# Design review: a minibinder against staphylococcal TRAP

The target was the signal transduction protein TRAP from Staphylococcus.

Target sequence: MITVIAKTNVNDMNYDKYISLTGQLVVASQAEENNVSYEHYENTSIPNAFVFVEQWKDRAALNAHVEADHFKVYWKEITQLCINEPTIQMFEDSDEISYE

Starting minibinder, 82 residues: SRLSPEEQREAEELIERVLREELGLSPKVASKLSRLFAQQAANGEWELIRTVLRGFAPDASPEQMAKLREAADRVREMARRN

Modelled complex:
């Protein structure tokens, strides 16, 4: 399983367009066969700061996602709305652990 | 939104049926994409619909694409009447 954490900071003037484009990307990404989960959250304490939390079955699934035309179109437009480069972290993990 | 809630449901049902019956997409994929495509079609955004669909039906024939375009055009007309 591949986990992706992508953080964005958005220009105030671009908030509405950002929400619209990211909403469309989320729906398209969730339709991909090998997507386990794809969510987008707003930070309640830092204005215009957001995070994507994604899980993909394997590296091939993530590669198919980043090579998809819809991802390339949406991500290019989304990053143009950001005040800086998105921060992207990728983790390959095999198991969820229990809190005990 | 350019569509009323009832028009949105009608548009989603029309597009979902085409995606399942004409393009052979699974119920999950058709359901997810129909919501997205109804909004894009109402806004006249056919090229975005084509771009997204290519990721899910890369081998769609021109006839299959024409069926989806026809549904999108009906949704566009629905939105323009508002």
């Amino acid at each position: 399983m591949i986990t992706v954490i992508a953080k964005t900071n958005v220009n105030d003037m671009n908030y509405d367009k950002y929400i619209s484009l990211t909403g469309q990307l989320v729906v398209a990404s969730q339709a991909e066969e090998n997507n386990v989960s794809y969510e987008h959250y707003e930070n309640t304490s830092i204005p215009n700061a957001f995070v994507f939390v994604e899980q993909w079955k394997d590296r091939a699934a993530l590669n198919a996602h980043v090579e998809a035309d819809h991802f390339k179109v949406y991500w290019k437009e989304i990053t143009q709305l950001c005040i800086n480069e998105p921060t992207i972290q990728m983790f390959e993990d095999s198991d969820e652990i229990s809190y005990e | 939104s350019r569509l009323s809630p009832e028009e949105q449901r009608e548009a989603e049902e029309l597009i979902e049926r085409v995606l399942r019956e004409e393009l052979g997409l699974s119920p999950k994929v058709a359901s997810k994409l129909s919501r997205l495509f109804a909004q894009q079609a109402a806004n006249g955004e056919w090229e975005l619909i084509r771009t997204v669909l290519r990721g899910f039906a890369p081998d769609a024939s021109p006839e299959q694409m024409a069926k989806l375009r026809e549904a999108a055009d009906r949704v566009r007309e629905m939105a323009r009447r508002n």

All structures and binding effects described here were predicted by computation, and none was measured.

## 1. L36E+V52N

L36E+V52N, made on the starting design, was expected to reduce affinity sharply. In the parent, binder Leu36 on helix 2 lay against target Gln24, and binder Val52 on helix 3 against target His70. The mutant had no reliable binding pose. Burying charged or polar groups in place of hydrocarbon costs them their hydration, which may explain the loss, though either mutation could have been responsible.

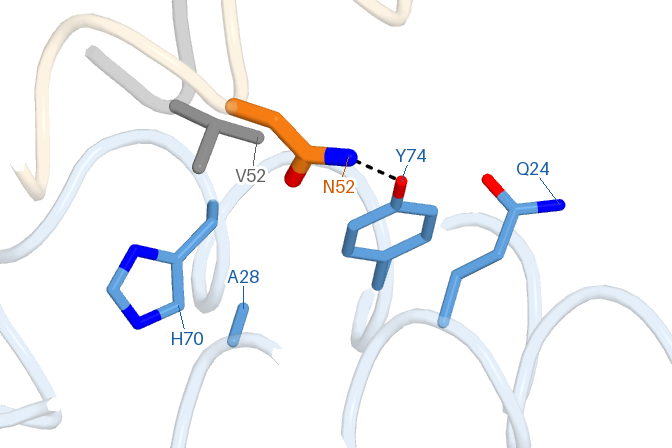
V52N is shown with the old side chain in gray, the new one in orange, and target Gln24, Ala28, His70 and Tyr74 in blue. Each close-up shows one of several predicted models, with close polar atoms joined by dashes; the discussion ignores those that don't recur across predictions.

## 2. R35V+F56Y

R35V+F56Y was also expected to reduce affinity greatly. Binder Arg35 on helix 2 had only grazed target Val27, whereas Phe56 on helix 3 had nestled against target Ala31, Glu32 and His70. The new binder could not be placed with confidence. Tyrosine's added hydroxyl may have lacked room or a partner, but its effect was not separated from that of R35V.

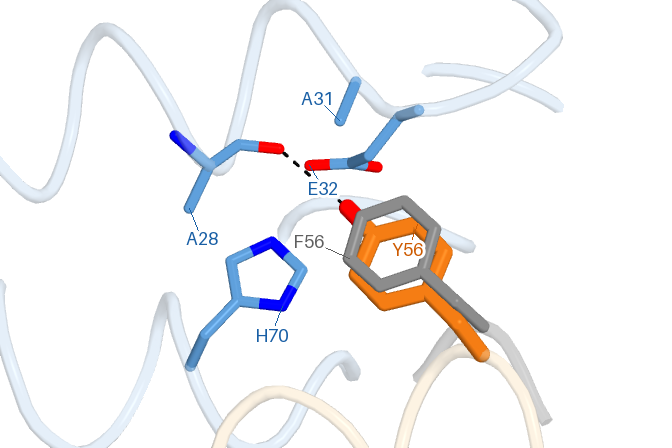
F56Y is shown among target Ala28, Ala31, Glu32 and His70.

## 3. V29T+L36G

For V29T+L36G, both on helix 2, the expectation was much reduced affinity. The parent's Val29 had brushed target Ala31, and its Leu36 had covered target Gln24; the mutant gave no dependable complex. Glycine removes the side chain and tends to destabilize helices, so both packing and local structure may have suffered.

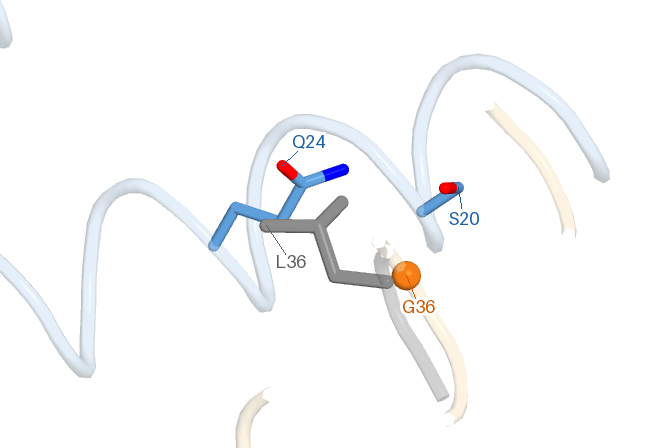
L36G is shown near target Ser20 and Gln24, with the old binder overlaid on the new pose.

## 4. R35K+T51I

R35K+T51I was expected to enhance affinity. On helix 3, binder Thr51 had rested against target Asp69, and Ile51 kept that contact while also reaching target Val73. Neighboring binder Val52 gained contact with target Tyr74. Binder Lys35 gave up arginine's faint touch on target Val27 and found no lasting partner. Broader nonpolar packing along helix 3 was the likelier cause, although T51I was never tested alone. This design became the parent.

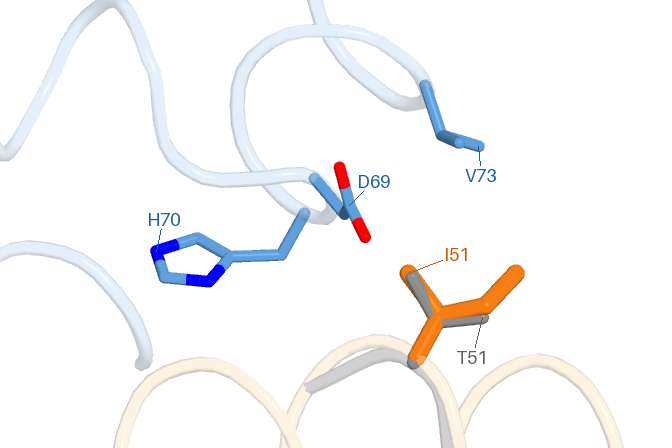
T51I is shown beside target Asp69, His70 and Val73.

## 5. L36T+Q40V

Against the new parent, L36T+Q40V was expected to reduce affinity substantially. Binder Leu36 had leaned on target Gln24, while Gln40, a turn along helix 2, had hydrogen-bonded to target Gln24 and Tyr74. No trustworthy pose remained. Valine's side chain cannot make those bonds, and threonine is shorter and more polar than leucine, so both mutations plausibly weakened the same patch.

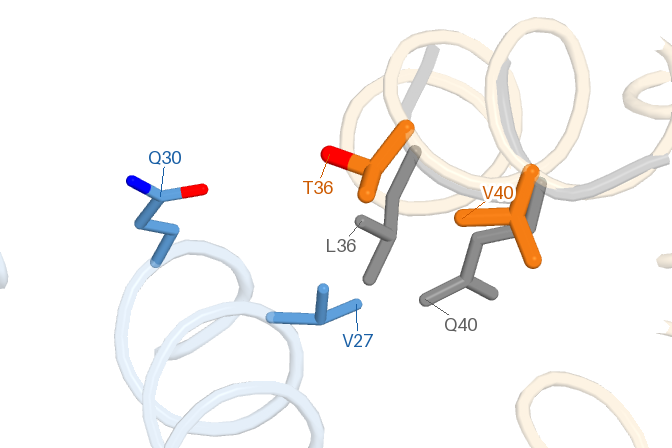
L36T+Q40V is shown with target Val27 and Gln30, the old binder overlaid on the new pose.

## 6. E13R+I15L

The helix 1 pair E13R+I15L was expected to reduce affinity. Neither binder position made persistent contact with the target before or after mutation, so the contacts did not explain the result.

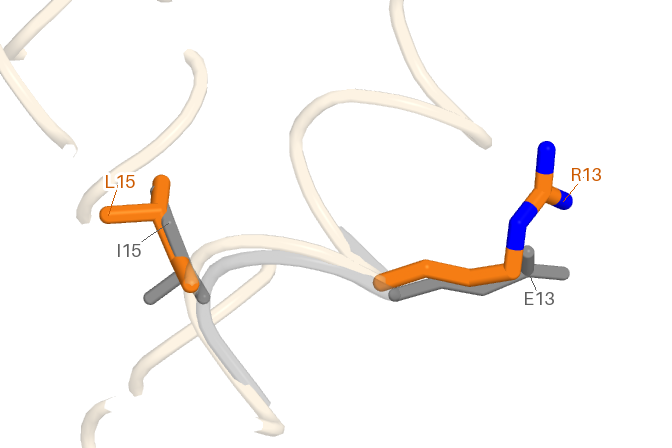
E13R+I15L is shown with no target residue close enough to draw.

## 7. L48A+F56Y

With L48A+F56Y, a large reduction in affinity was expected. Both sat on helix 3, where binder Leu48 had skimmed target Gln24 and binder Phe56 had met target Ala31, Glu32 and His70. The mutant's placement was uncertain. A second loss involving F56Y strengthened the suspicion that the hydroxyl fitted poorly, although shortening Leu48 could also have loosened the binder's own packing.

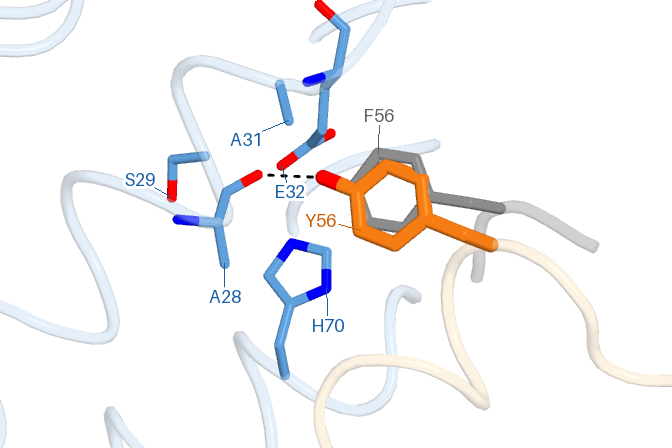
F56Y is shown with target Ala28, Ser29, Ala31, Glu32 and His70.

## 8. V29L+L36Y

V29L+L36Y enlarged two helix 2 side chains and was expected to reduce affinity severely. The light contact of binder Val29 with target Ala31 and the fit of binder Leu36 against target Gln24 gave way to an unresolved binding mode. A long, rigid tyrosine may have been hard to accommodate against the target helix.

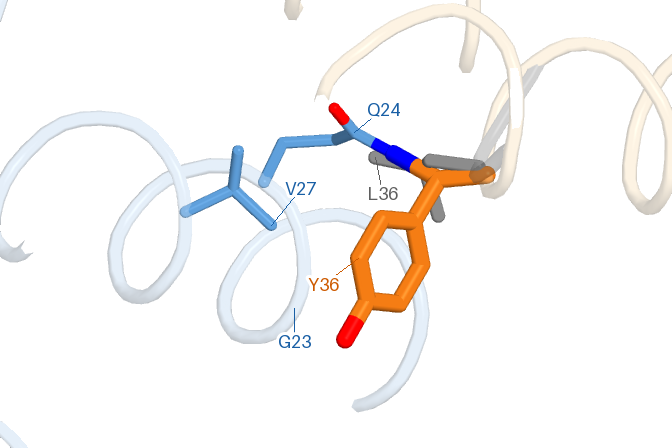
L36Y is shown near target Gly23, Gln24 and Val27, with the old binder overlaid on the new pose.

## 9. K32W+V52H

K32W+V52H was expected to reduce affinity by a wide margin. Binder Lys32 on helix 2 had hydrogen-bonded to target Gln30 and lain along it and Ala31, while binder Val52 had contacted target His70 and Tyr74. No convincing pose emerged. Lysine offers a flexible stem and a polar tip, a combination tryptophan probably could not mimic, and histidine brought bulk and polarity to a site that had held valine.

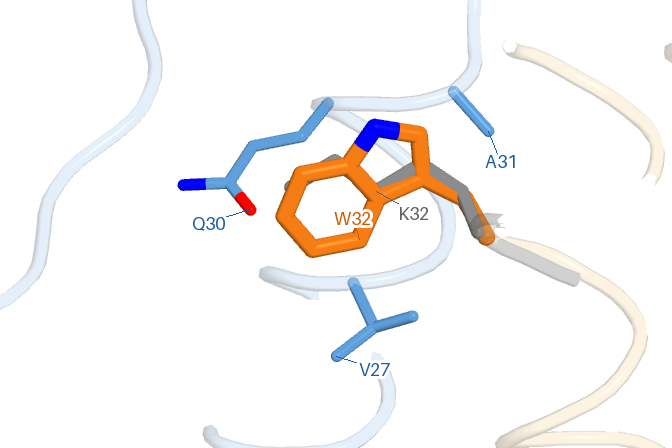
K32W is shown beside target Val27, Gln30 and Ala31.

## 10. L33F+V52A

A steep reduction in affinity was expected from L33F+V52A. Binder Leu33 on helix 2 had sat against target Ala31, and binder Val52 against target His70 and Tyr74. The mutant complex was too uncertain to assign contacts. Adding bulk on one helix while trimming the other may have spoiled their joint fit.

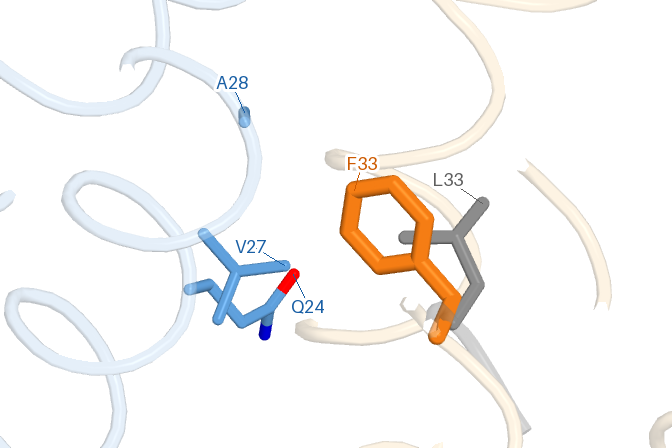
L33F is shown with target Gln24, Val27 and Ala28, the old binder overlaid on the new pose.

## 11. V29W+K32W

The double tryptophan design V29W+K32W was expected to reduce affinity strongly. The parent's Val29 and Lys32 had both approached target Ala31, with the lysine also hydrogen-bonding to target Gln30. Two large rings a helical turn apart may have crowded this close approach. The resulting pose was unreliable, so it offered no evidence for an alternative site.

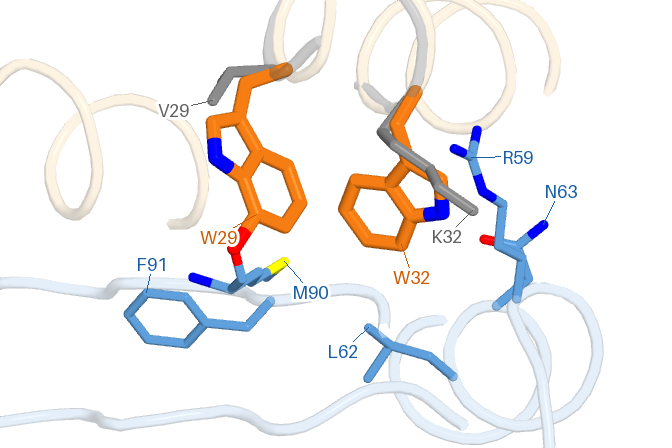
V29W+K32W is shown with target Arg59, Leu62, Asn63, Met90 and Phe91, the old binder overlaid on the new pose.

## 12. L36S+F56W

L36S+F56W was expected to reduce affinity far below the parent's. Binder Leu36 had supplied packing against target Gln24, and binder Phe56 against target Ala31, Glu32 and His70; afterward no pose was well supported. Serine may have left a gap at one site while tryptophan overfilled the other.

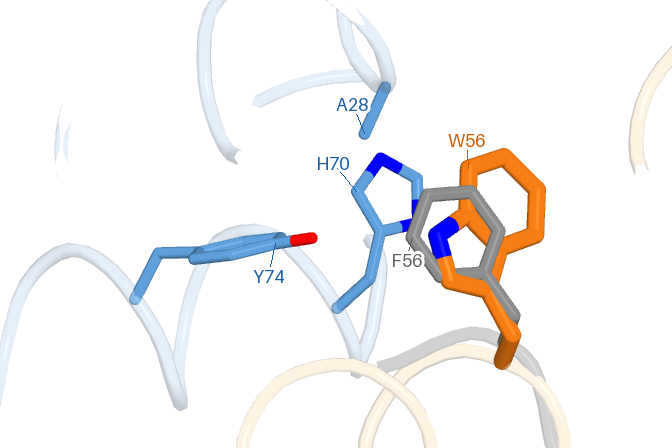
F56W is shown near target Ala28, His70 and Tyr74, with the old binder overlaid on the new pose.

## 13. Q40H+R54Y

Q40H+R54Y was expected to reduce affinity, though less drastically than the preceding design. Binder Gln40 had hydrogen-bonded to target Gln24 and Tyr74, and Arg54 on helix 3 had formed a salt bridge with target Asp69. The mutant's contacts could not be established. Tyrosine lacks the charge for that bridge, and histidine may not have matched glutamine's bonding geometry.

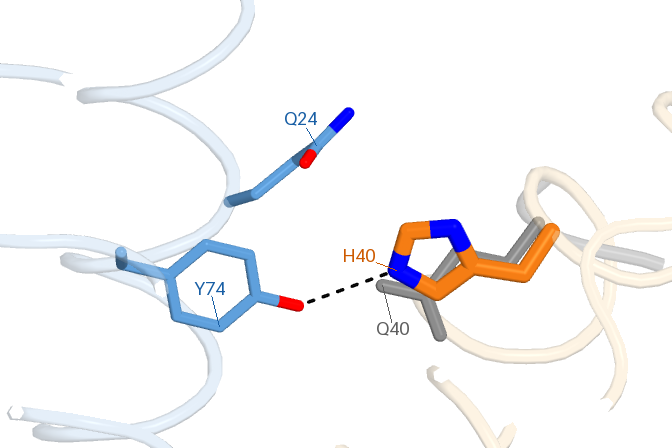
Q40H is shown with target Gln24 and Tyr74.

## 14. K35Q+G55D

K35Q+G55D was expected to enhance affinity greatly. Binder Gly55 on helix 3 had made no stable target contact. Asp55 settled against target Ala68, Asp69 and His70, hydrogen-bonding to the backbone of Asp69 and His70 and also to the His70 side chain. Binder Gln35 lightly touched target Val27, where Lys35 had no regular partner, and binder Lys32 gained packing on Val27 too.

Target Asp69 and His70 lay at the start of a helix, where exposed backbone NH groups commonly welcome a carboxylate. Such capping probably drove the gain, although G55D was not isolated. The design improved even though Asp55 sat near the like charge of target Asp69 and binder Arg54 lost its salt bridge to that residue. It became the parent, with Ile51 retained.

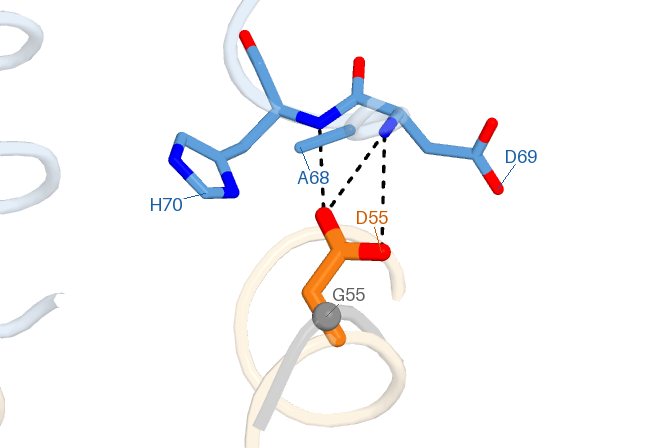
G55D is shown beside target Ala68, Asp69 and His70.

## 15. L36H+L48F

On this parent, L36H+L48F was expected to reduce affinity markedly. Binder Leu36 had by now engaged both Gln24 and Ala28 of the target, while binder Leu48 made glancing contact with target Gln24 and Val73. The mutant found no credible pose. A polar ring at position 36 and a larger side chain at 48 may have disrupted packing around target Gln24.

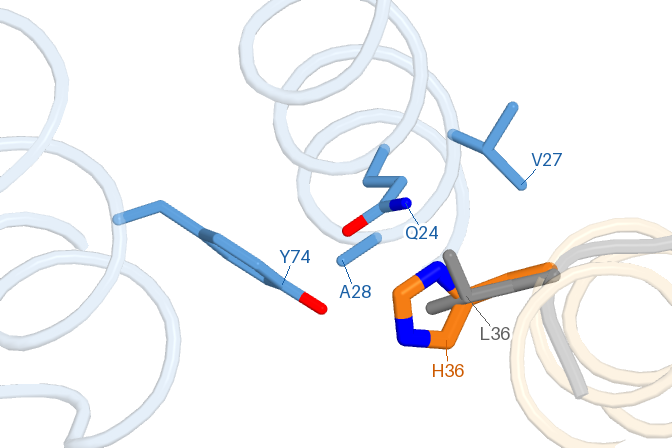
L36H is shown among target Gln24, Val27, Ala28 and Tyr74.

## 16. L36I+F56R

For L36I+F56R, affinity was expected to be heavily reduced. Binder Leu36 had fitted against target Gln24 and Ala28, and binder Phe56 against target Ala31, Glu32 and His70; the new arrangement could not be trusted. Arginine might have seemed a partner for target Glu32, but it sacrificed the aromatic ring. That drastic change left open whether isoleucine alone would have been tolerated.

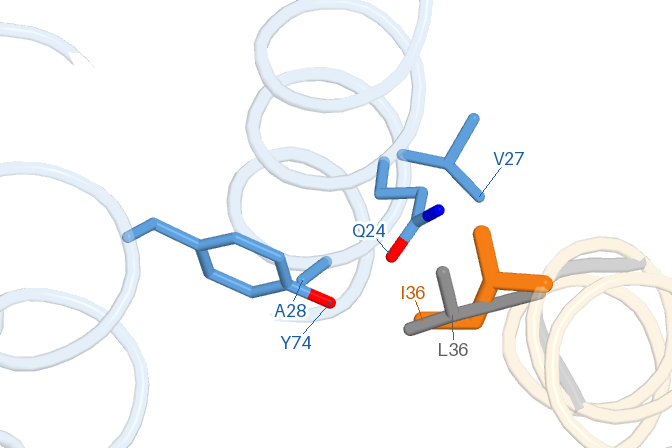
L36I is shown among target Gln24, Val27, Ala28 and Tyr74.

## 17. V29P+Q39F

V29P+Q39F, both on helix 2, was expected to enhance affinity. Binder Gln39 had lacked a consistent partner, whereas Phe39 lay against target Gln24. Binder Pro29 kept valine's faint contact with target Ala31 and added another with Glu33. Next to it, binder Lys28 gained hydrogen bonds to the backbone of target loop residues Glu32, Glu33 and Asn35, while binder Lys32 lost its packing on target Val27.

Proline is often tolerated in a helix's first turn and may have helped orient Lys28, while phenylalanine added packing surface. Either could have accounted for the gain, and both were carried forward in the new parent.

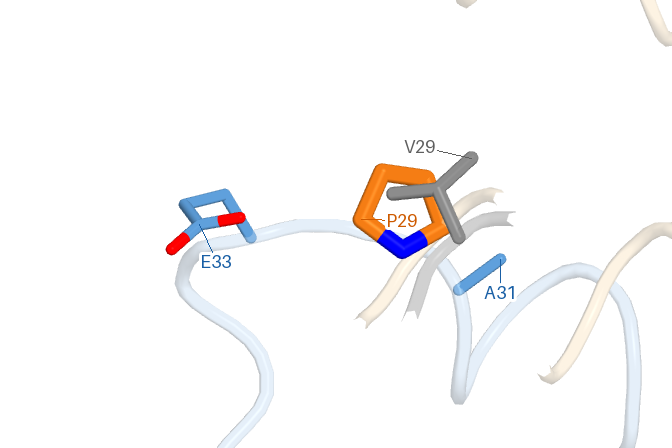
V29P is shown with target Ala31 and Glu33.

## 18. V52N+D55S

V52N+D55S was expected to reduce affinity. Binder Asn52 exchanged valine's contact with target His70 for packing and a hydrogen bond with target Tyr74. Binder Ser55 still touched and hydrogen-bonded to target His70, but lost aspartate's backbone bonds and its packing on target Ala68 and Asp69. Relief of the charge repulsion apparently did not compensate, consistent with a valuable cap, though V52N may have contributed. The parent was kept.

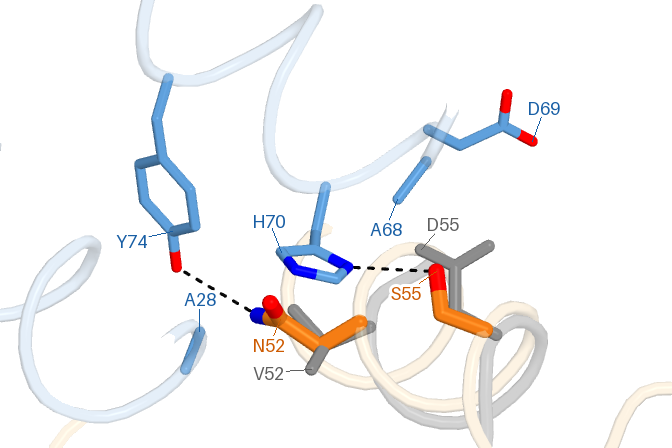
V52N+D55S is shown with target Ala28, Ala68, Asp69, His70 and Tyr74.

## The best design and what the predictions favored

Design 17 was the best overall and was expected to enhance affinity greatly over the start. It carried V29P+R35Q+Q39F+T51I+G55D, and its interface was predicted with confidence.

Final sequence: SRLSPEEQREAEELIERVLREELGLSPKPASKLSQLFAFQAANGEWELIRIVLRDFAPDASPEQMAKLREAADRVREMARRN

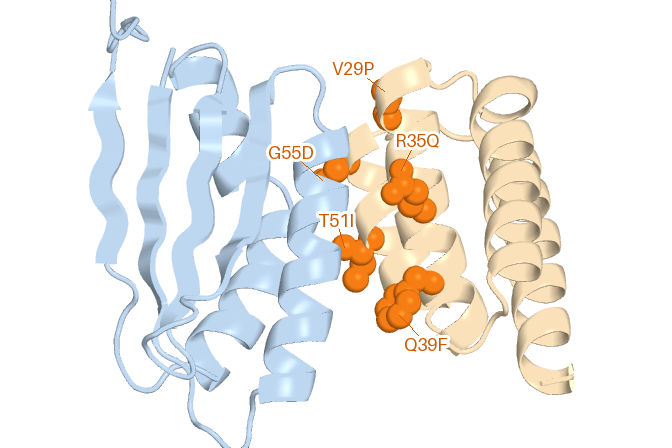
The final complex is shown with the target in pale blue, the binder in pale orange, and side chains that differ from the start as orange spheres.

Along the target helix spanning Gln24 to Ala31, the predictions favored nonpolar packing from binder helix 2, flanked by hydrogen bonds. Binder Leu33 met target Ala31, Leu36 covered target Gln24, Val27 and Ala28, and Phe39 added a ring against target Gln24. Long polar side chains secured the ends: binder Lys28 bonded to the target loop backbone, Lys32 to target Gln30, and Gln40 to target Gln24 and Tyr74.

On binder helix 3, the predictions favored aspartate at position 55, facing the backbone of target Asp69 and His70. Around it, aliphatic Ile51 and Val52 rested on target Asp69 and His70, respectively, and aromatic Phe56 spanned target Ala31, Glu32 and His70. Binder Arg54 again formed its salt bridge with target Asp69 in the final model, although design 14 had improved without it.

The predictions argued against replacing binder Leu36, Val52 or Phe56, putting aromatic bulk at positions 32 or 33, or giving up Gln40. Every design that did so fared worse, but mutations always came in pairs, so these were cautions about individual positions, not proof. The favored designs kept that core and added contacts beside it, at positions that had previously touched the target less extensively or not at all.